Binding this site on archaeal DNA-directed RNA polymerase posed a mixed chemical problem: the surface combined an acidic loop, scattered arginines and hydrophobic helical side chains. A nanobody had to cover the greasy parts without stranding charges away from water. All structures and binding effects here were computed, not measured in a laboratory.

Target sequence: MGELSKTLIEQYFKENSLVKASVDSFNAFIDVELQKIVEENRDIEPTIIPSNVDEFKIRLEKIWVTKPEITEADGSTRAVYPMEARLRRISYAAPMYLEVSAYINGVQRETFKTQIGSVPVMLHSKYCHLSGMKREELIKVGEDPDDPGGYFIINGTERIIVNIEDLASNRFMVEEASTGTSEFVGKIFSESGSYKIPHQF

Starting nanobody: EVQLVESGGGVVQPGGSLRLSCAASGSTSNIIRMAWYRQAPGKQRELVALISKSGTTASADSVKGRFTISRVNAKDTVYLQMNSLRPEDTALYYCYMRILSEYGLEAYWGQGTLVTVSS

Predicted structure:
């Protein structure tokens, strides 16, 4: 087991085409597949409706990811770069946002944005801070300029995920608890082959 | 298990030289990259120089022309020759190696060796 895994990992980094394919797959996951999940599950009718309301619906409007950041103790946010994630033993992850609309009696009442979790960001993907940096810039942020990327940093450890669909269908990557909607989106991803929506909004 | 052991730190006058060394114990021929980082008080850890398995090097602008990184693959050892030392080079210097394992590229850090440049 260990010798075969090591051989596969060595081949992965020797073949620039494999790293590029992984990066392209991750970009497509964020750019296309997440939005498809939202569109496939757009309209949600809760099973519990307030007594003074005839109809109540929730519509999932838009999902997106920004670039990796960390929340400071005062609630403010700043960019986090891969070397800081390694040294602090945290995940190199970006916030994921969902825009949701509430409809009461057929009328749109409220649209709000909420952070539903975080997604690990593949190094040198579109969503990585390192994307597009020149050699000098990479050195300044503590990176090896010849590192092709194509891996994740999870709790400070560099990890290769060879199947990006496993990120969507088998294991959820949300690292921190959020109230409400984070748990909801986690269920969507873990059930992507037979999706279910929680009834207890 | 891999452990990195640094040596060669110390106190030196401005303009002086030091040579840092770092050896990996329990290591194999799969050390992909070796590097030196440094951290001065109150500052973030920064890359000083790195060397790939093939011998290609990169270094921070602040040390170009003064510091030279080299490696001896047969001994799993990396060196940093530091010449024309300045007070701003005072820092804790960390050895860093990326080693290919069954779980991917793993990063290992030494405990650090202190370099003090003062008159």
């Amino acid at each position: 087991m260990g010798e075969l895994s090591k051989t596969l990992i060595e081949q992965y980094f020797k073949e620039n085409s494999l790293v590029k394919a992984s990066v392209d797959s991750f970009n497509a996951f964020i750019d296309v597949e997440l939005q498809k999940i939202v569109e496939e599950n757009r309209d949600i009718e809760p099973t519990i409706i307030p007594s003074n309301v005839d109809e109540f619906k929730i519509r999932l409007e838009k999902i997106w990811v920004t670039k990796p950041e960390i929340t400071e103790a005062d609630g403010s946010t700043r960019a986090v770069y891969p070397m800081e994630a390694r040294l602090r033993r945290i995940s190199y992850a970006a916030p994921m946002y969902l825009e949701v609309s509430a409809y009461i009696n057929g009328v749109q009442r409220e649209t709000f944005k909420t952070q539903i979790g975080s997604v690990p960001v593949m190094l040198h993907s579109k969503y990585c801070h390192l994307s597009g940096m020149k050699r000098e810039e990479l050195i300044k942020v503590g990176e090896d300029p010849d590192d092709p990327g194509g891996y994740f940093i999870i709790n400070g450890t560099e990890r290769i995920i060879v199947n990006i669909e496993d990120l969507a269908s088998n294991r959820f990557m949300v690292e921190e608890a959020s109230t409400g909607t984070s748990e909801f989106v986690g269920k969507i991803f873990s059930e992507s082959g037979s999706y279910k929506i929680p009834h207890q909004f | 298990e891999v452990q990195l052991v640094e040596s060669g730190g110390g106190v030196v006058q401005p303009g002086g030289s030091l040579r840092l060394s770092c050896a990996a114990s329990g290591s194999t021929s799969n050390i992909i990259r070796m590097a030196w980082y440094r951290q001065a008080p109150g500052k973030q850890r920064e890359l000083v120089a790195l060397i790939s398995k093939s011998g290609t090097t990169a270094s921070a602008d602040s040390v170009k022309g003064r510091f030279t990184i080299s490696r001896v693959n047969a001994k799993d050892t990396v060196y940093l020759q530091m010449n024309s030392l300045r007070p701003e080079d005072t820092a804790l210097y960390y050895c860093y190696m990326r080693i290919l394992s069954e779980y991917g590229l793993e990063a290992y850090w030494g405990q650090g060796t202190l370099v003090t440049v003062s008159s």

Numbering runs sequentially along each chain, not by an antibody scheme. Every substitution was in the nanobody, and each design was built on and compared with the baseline, the best design up to then.

## Design 1: position 33

With Arg33Leu, the nanobody was predicted to bind worse. In CDR1, Arg33 had packed against the target's Asp144 and formed a salt bridge with it. The variant could not be placed reliably, but a hydrophobic leucine was plausibly a poor neighbour for that carboxylate. The baseline stayed.

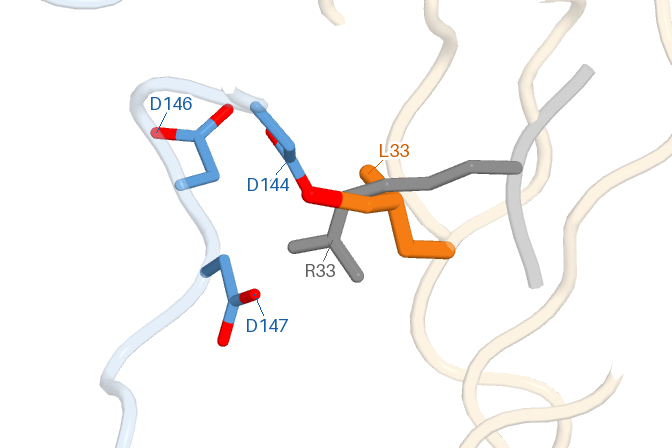
Arg33Leu beside target Asp144, Asp146 and Asp147, with the old side chain gray, the new one orange and target residues blue. Dashes in these pictures mark polar contacts in a single prediction; the text counts only contacts that most of the models share.

## Design 2: positions 98, 101 and 103

Arg98His, Ser101Ile and Tyr103His, all in CDR3, came out as probably looser than the baseline and were dropped. Arg98 had formed salt bridges with target Asp147 and Glu158, whereas Ser101 only grazed the target and Tyr103 made no lasting contact. No clear binding mode emerged. I suspected the shorter, mostly neutral histidine at 98, though it was not tested alone.

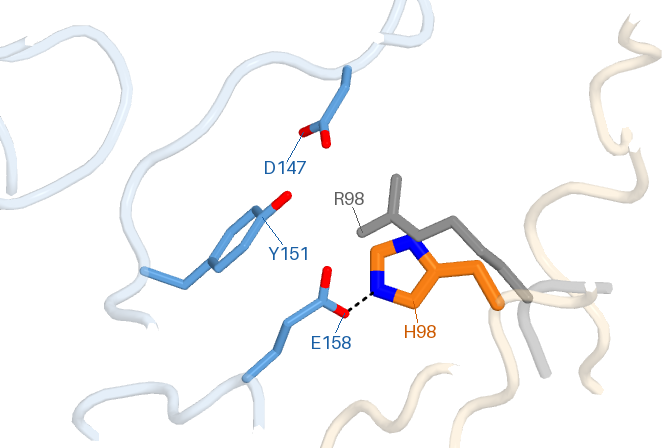
Arg98His with target Asp147, Tyr151 and Glu158.

## Design 3: position 52

For Ser52Asn, the predicted outcome was a gain of affinity. Ser52 in CDR2 had no steady partner, while asparagine hydrogen-bonded to target Asp144. Its longer reach probably brought a donor within range of the acidic loop. This became the baseline.

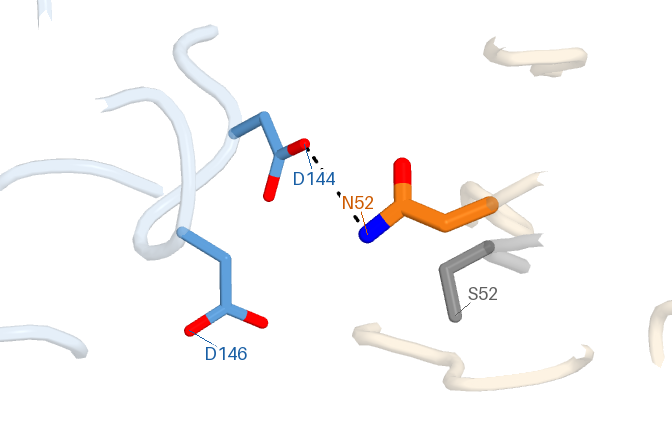
Ser52Asn with target Asp144 and Asp146.

## Design 4: positions 33, 50, 98 and 103

With Arg33Leu, Leu50Phe, Arg98Tyr and Tyr103Asn, modelled binding was far worse. The two arginines had paired with target Asp144, Asp147 and Glu158, and Arg98 also hydrogen-bonded to target Tyr151. Leu50 had rested against that same Asp144, and Tyr103 had no regular partner. The new arrangement was unresolved, but removing two positive charges opposite an acidic surface seemed a likely cost. None was kept.

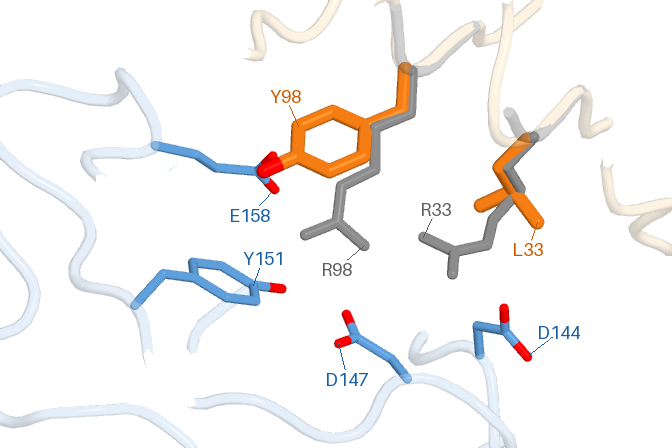
Arg98Tyr and Arg33Leu, overlaid on the earlier design's pose, with target Asp144, Asp147, Tyr151 and Glu158.

## Design 5: positions 101 and 102

Ser101Trp with Glu102Gly was flagged as probably weaker-binding than the baseline, which stood. Ser101 had brushed target Lys6 and Ile9, and Glu102 had packed against target Gly2. The variant's position was uncertain, and those modest contacts did little to explain the result.

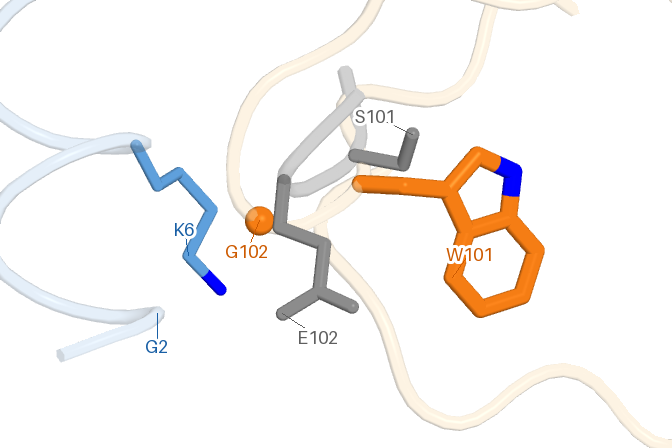
Glu102Gly and Ser101Trp with target Gly2 and Lys6.

## Design 6: positions 50, 101, 103 and 105

For Leu50Met, Ser101Thr, Tyr103Leu and Leu105Val, the prediction was a loss of affinity. Leu50 had packed on target Asp144 and Leu105 on target Phe13, while the other two contributed little contact. Shortening or reshaping the leucines may have spoiled their fit, but without a dependable structure I could not assign blame. The baseline was unchanged.

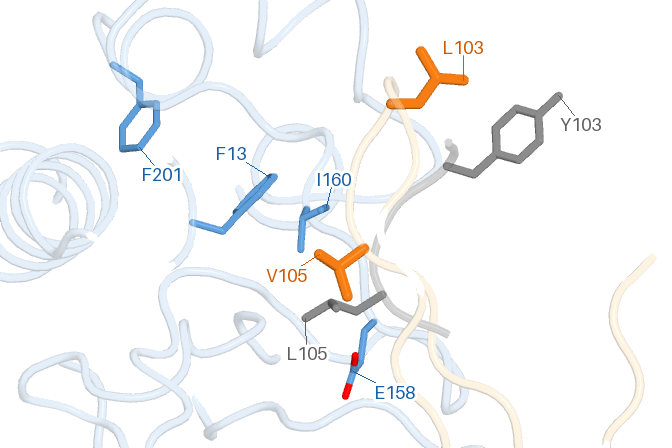
Leu105Val and Tyr103Leu with target Phe13, Glu158, Ile160 and Phe201.

## Design 7: positions 56, 100, 104 and 105

With Thr56Ser, Leu100Ala, Gly104Ser and Leu105Arg, the nanobody was expected to bind better, and all four were carried forward.

CDR3 changed partners. Leu100 had packed on target Lys6, Ile9 and Glu10, and Leu105 on target Phe13. Those contacts disappeared, as did two from binder Asn30 and Glu102 to the same N-terminal region. Arg105 instead lay against target Glu158 and Ile160, with a backbone-to-backbone hydrogen bond to Glu158. Binder Tyr103 made a similar bond to target Ile160, and binder Glu106 hydrogen-bonded to target Thr157. Ser104 merely grazed this stretch, and Ser56 lost threonine's faint contact with target Asp146.

Pairing backbones along the target's strand probably anchored the loop better, although no single substitution could take the credit.

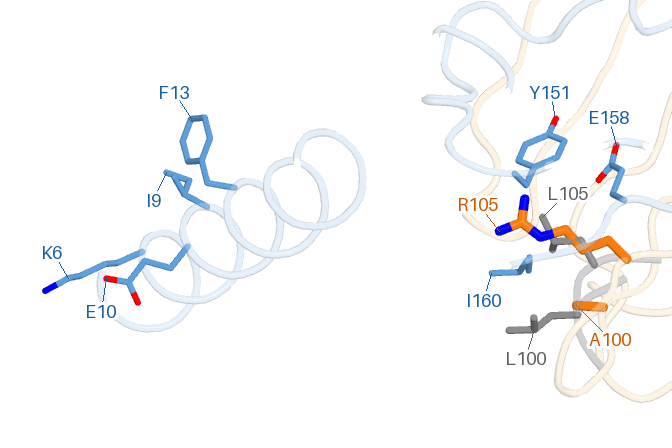
Leu105Arg and Leu100Ala with target Lys6, Ile9, Glu10, Phe13, Tyr151, Glu158 and Ile160.

## Design 8: positions 58 and 105

Ala58Ser with Arg105Trp was computed to be far looser than the baseline and was discarded. Ala58 in CDR2 had sat against target Ile139 and Pro145, a nonpolar spot where a hydroxyl might be unwelcome. Tryptophan put a rigid, uncharged ring where Arg105 had lain along target Glu158 and Ile160. Either could have mattered, as the complex was not reliably resolved.

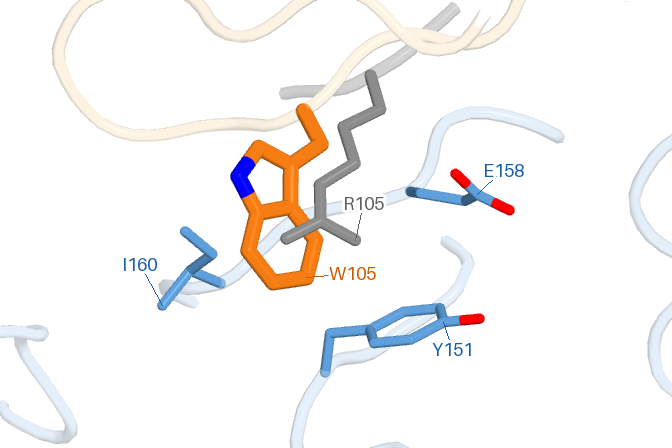
Arg105Trp with target Tyr151, Glu158 and Ile160.

## Design 9: positions 103 and 107

For Tyr103Asn and Ala107Ser, the predicted outcome was a large gain of affinity, giving a new baseline. Asn103 kept the backbone hydrogen bond to target Ile160 but gave up tyrosine's packing on target Val162. Ser107 lightly touched target Arg86 and Arg89, where alanine had made no steady contact. These small differences did not explain so large a gain, though the aromatic ring was evidently dispensable.

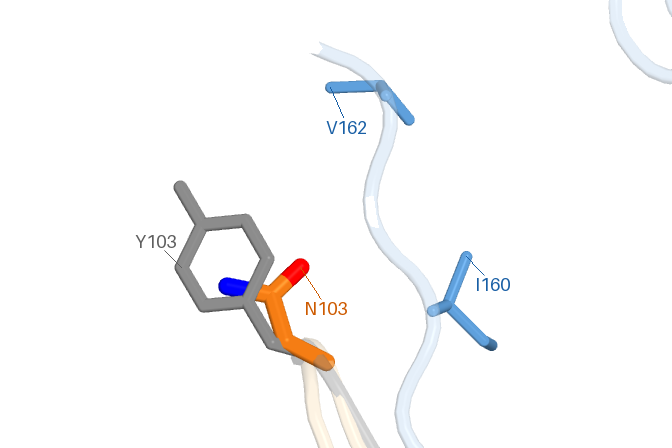
Tyr103Asn with target Ile160 and Val162.

## Design 10: positions 98 and 105

With Arg98Gln and Arg105Asp, predicted binding was far worse, so neither was retained. Arg98, despite lying near the target's like-charged Arg86, had paired with target Asp147 and Glu158. Arg105 by now also formed a salt bridge with that glutamate. No trustworthy pose resulted, but neutralizing one arginine and reversing the other's charge likely turned attraction into repulsion.

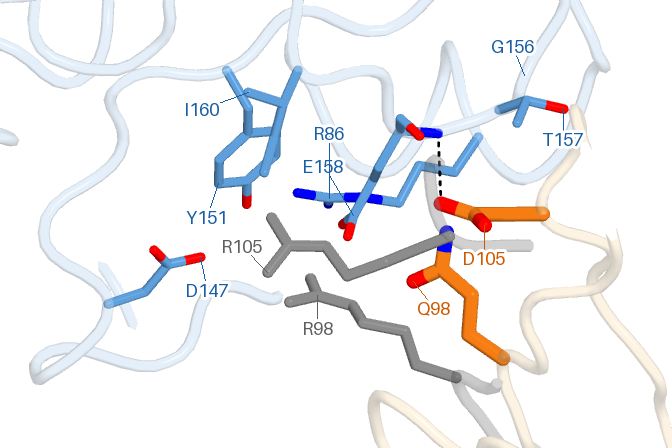
Arg105Asp and Arg98Gln with target Arg86, Asp147, Tyr151, Glu158 and neighbouring residues.

## Design 11: positions 33, 52, 98 and 103

Arg33Asn, Asn52Tyr, Arg98Gly and Asn103Ser looked much weaker than the baseline in the modelling and were set aside. Arg33, Asn52 and Arg98 had together supplied salt bridges and a hydrogen bond to target Asp144, Asp147 and Glu158, while Asn103 bonded through its backbone. The variant could not be placed, but changing three partners of the acidic patch at once was a plausible cause.

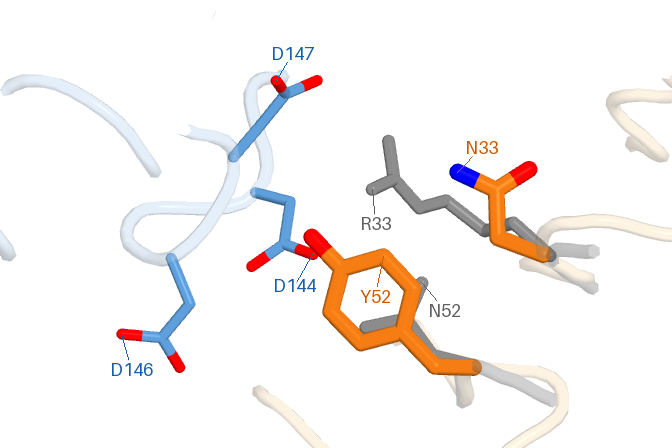
Asn52Tyr and Arg33Asn, overlaid on the earlier design's pose, with target Asp144, Asp146 and Asp147.

## Design 12: positions 59, 105 and 106

For Ser59Val, Arg105His and Glu106Leu, the prediction was a large loss of affinity, and the baseline held. His105 preserved the packing and backbone bond, but its salt bridge to target Glu158 became an ordinary hydrogen bond. Leu106 lost glutamate's salt bridge to target Arg89 and its contacts with target Thr157. Val59, like serine, only skimmed target Ile139, and binder Asn52 lost its bond to target Asp144. Some new packing appeared elsewhere, but apparently could not replace those polar interactions.

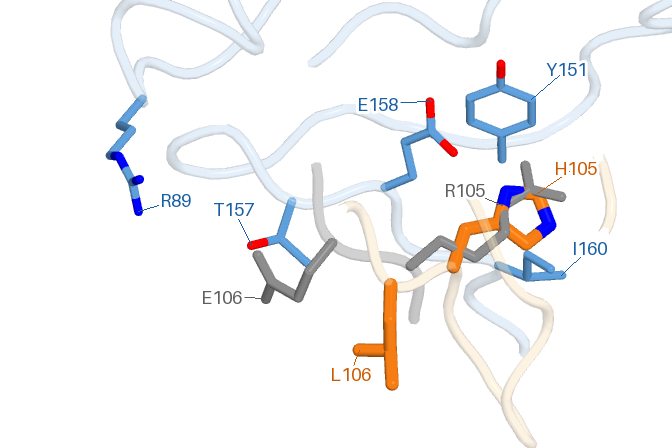
Arg105His and Glu106Leu with target Arg89, Tyr151, Thr157, Glu158 and Ile160.

## Design 13: positions 28, 33 and 54

With Thr28Ile, Arg33Ser and Ser54Lys, the nanobody was predicted to bind better, and this became the baseline. Positions 28 and 54 had no steady contact before or after. Ser33 hardly reached target Asp144, giving up arginine's salt bridges to it and to target Asp147. However, CDR2 gained hydrogen bonds, from Asn52 and Ser56 to target Asp146 and from the Thr57 backbone to target Arg135.

A small polar residue at 33 may have let CDR2 settle in a way leucine could not, or Lys54 may have compensated for the lost charge. The three were not tested separately.

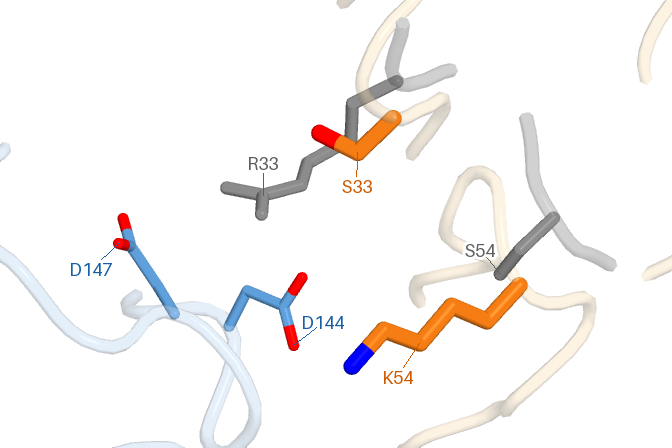
Arg33Ser and Ser54Lys with target Asp144 and Asp147.

## Design 14: positions 50, 52, 58 and 103

Leu50Thr, Asn52Trp, Ala58Phe and Asn103Phe were flagged as probably far looser than the baseline and were not adopted. Leu50 and Asn52 had met the target's acidic loop, Ala58 its Ile139 and Pro145, and Asn103 the backbone of its Ile160. No convincing complex formed in the model. Large rings at 52 and 58 may have crowded CDR2, and tryptophan was unlikely to reproduce asparagine's bonds to two aspartates.

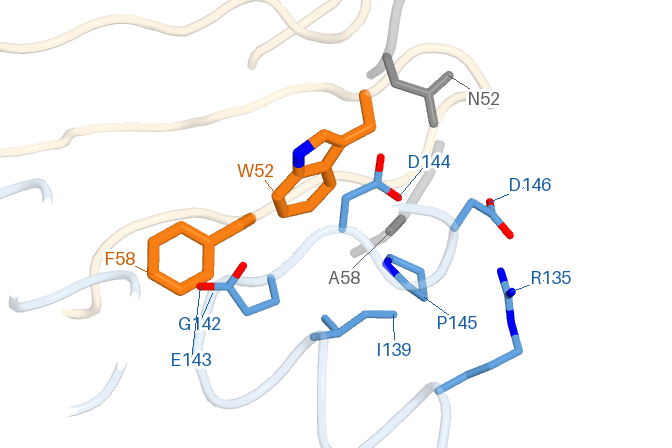
Asn52Trp and Ala58Phe with target Arg135, Ile139 and the loop from Gly142 to Asp146.

## Design 15: positions 57 and 104

For Thr57Glu and Ser104Tyr, the predicted outcome was essentially no change in affinity, so the baseline stayed. Glu57 kept the hydrogen bond to target Arg135, as suited a bond made by the backbone. Tyr104 packed on target Thr157, which serine had only grazed, with no evident net benefit.

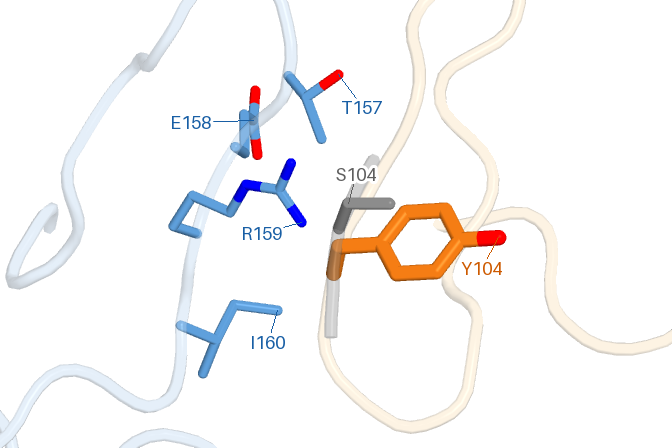
Ser104Tyr with target Thr157, Glu158, Arg159 and Ile160.

## What the predictions favored

Design 13 was the overall best, predicted to bind far better than the start. It carried Thr28Ile, Arg33Ser, Ser52Asn, Ser54Lys, Thr56Ser, Leu100Ala, Tyr103Asn, Gly104Ser, Leu105Arg and Ala107Ser.

Final sequence: EVQLVESGGGVVQPGGSLRLSCAASGSISNIISMAWYRQAPGKQRELVALINKKGSTASADSVKGRFTISRVNAKDTVYLQMNSLRPEDTALYYCYMRIASENSRESYWGQGTLVTVSS

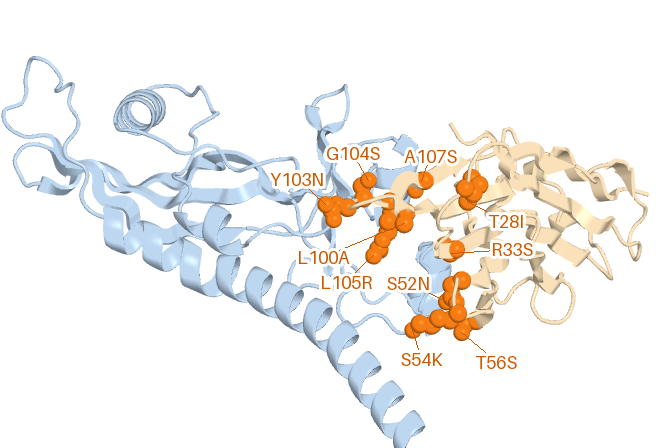
The final complex, with the target pale blue, the binder pale orange and side chains differing from the start as orange spheres.

In CDR3, the predictions favored arginines at 98 and 105 facing the target's Asp147 and Glu158 patch, glutamate at 106 opposite target Arg89, and backbone pairing from 103 and 105 to the target strand. In CDR2, they favored compact hydrogen-bond donors, Asn52 and Ser56, at the acidic loop, with Leu50 against target Asp144 and a small nonpolar Ala58 against target Ile139 and Pro145. The binder's Tyr37, Arg45, Leu47, Tyr96 and Trp109, never varied, covered the target's hydrophobic Met83, Leu87 and Ile139.

Positions 57 and 104 looked tolerant, and 33 could be serine in the final context. Judging mostly from combined substitutions, the changes to avoid were leucine at 33, bulky aromatics at 52 or 58, and removing or reversing the charges at 98, 105 and 106.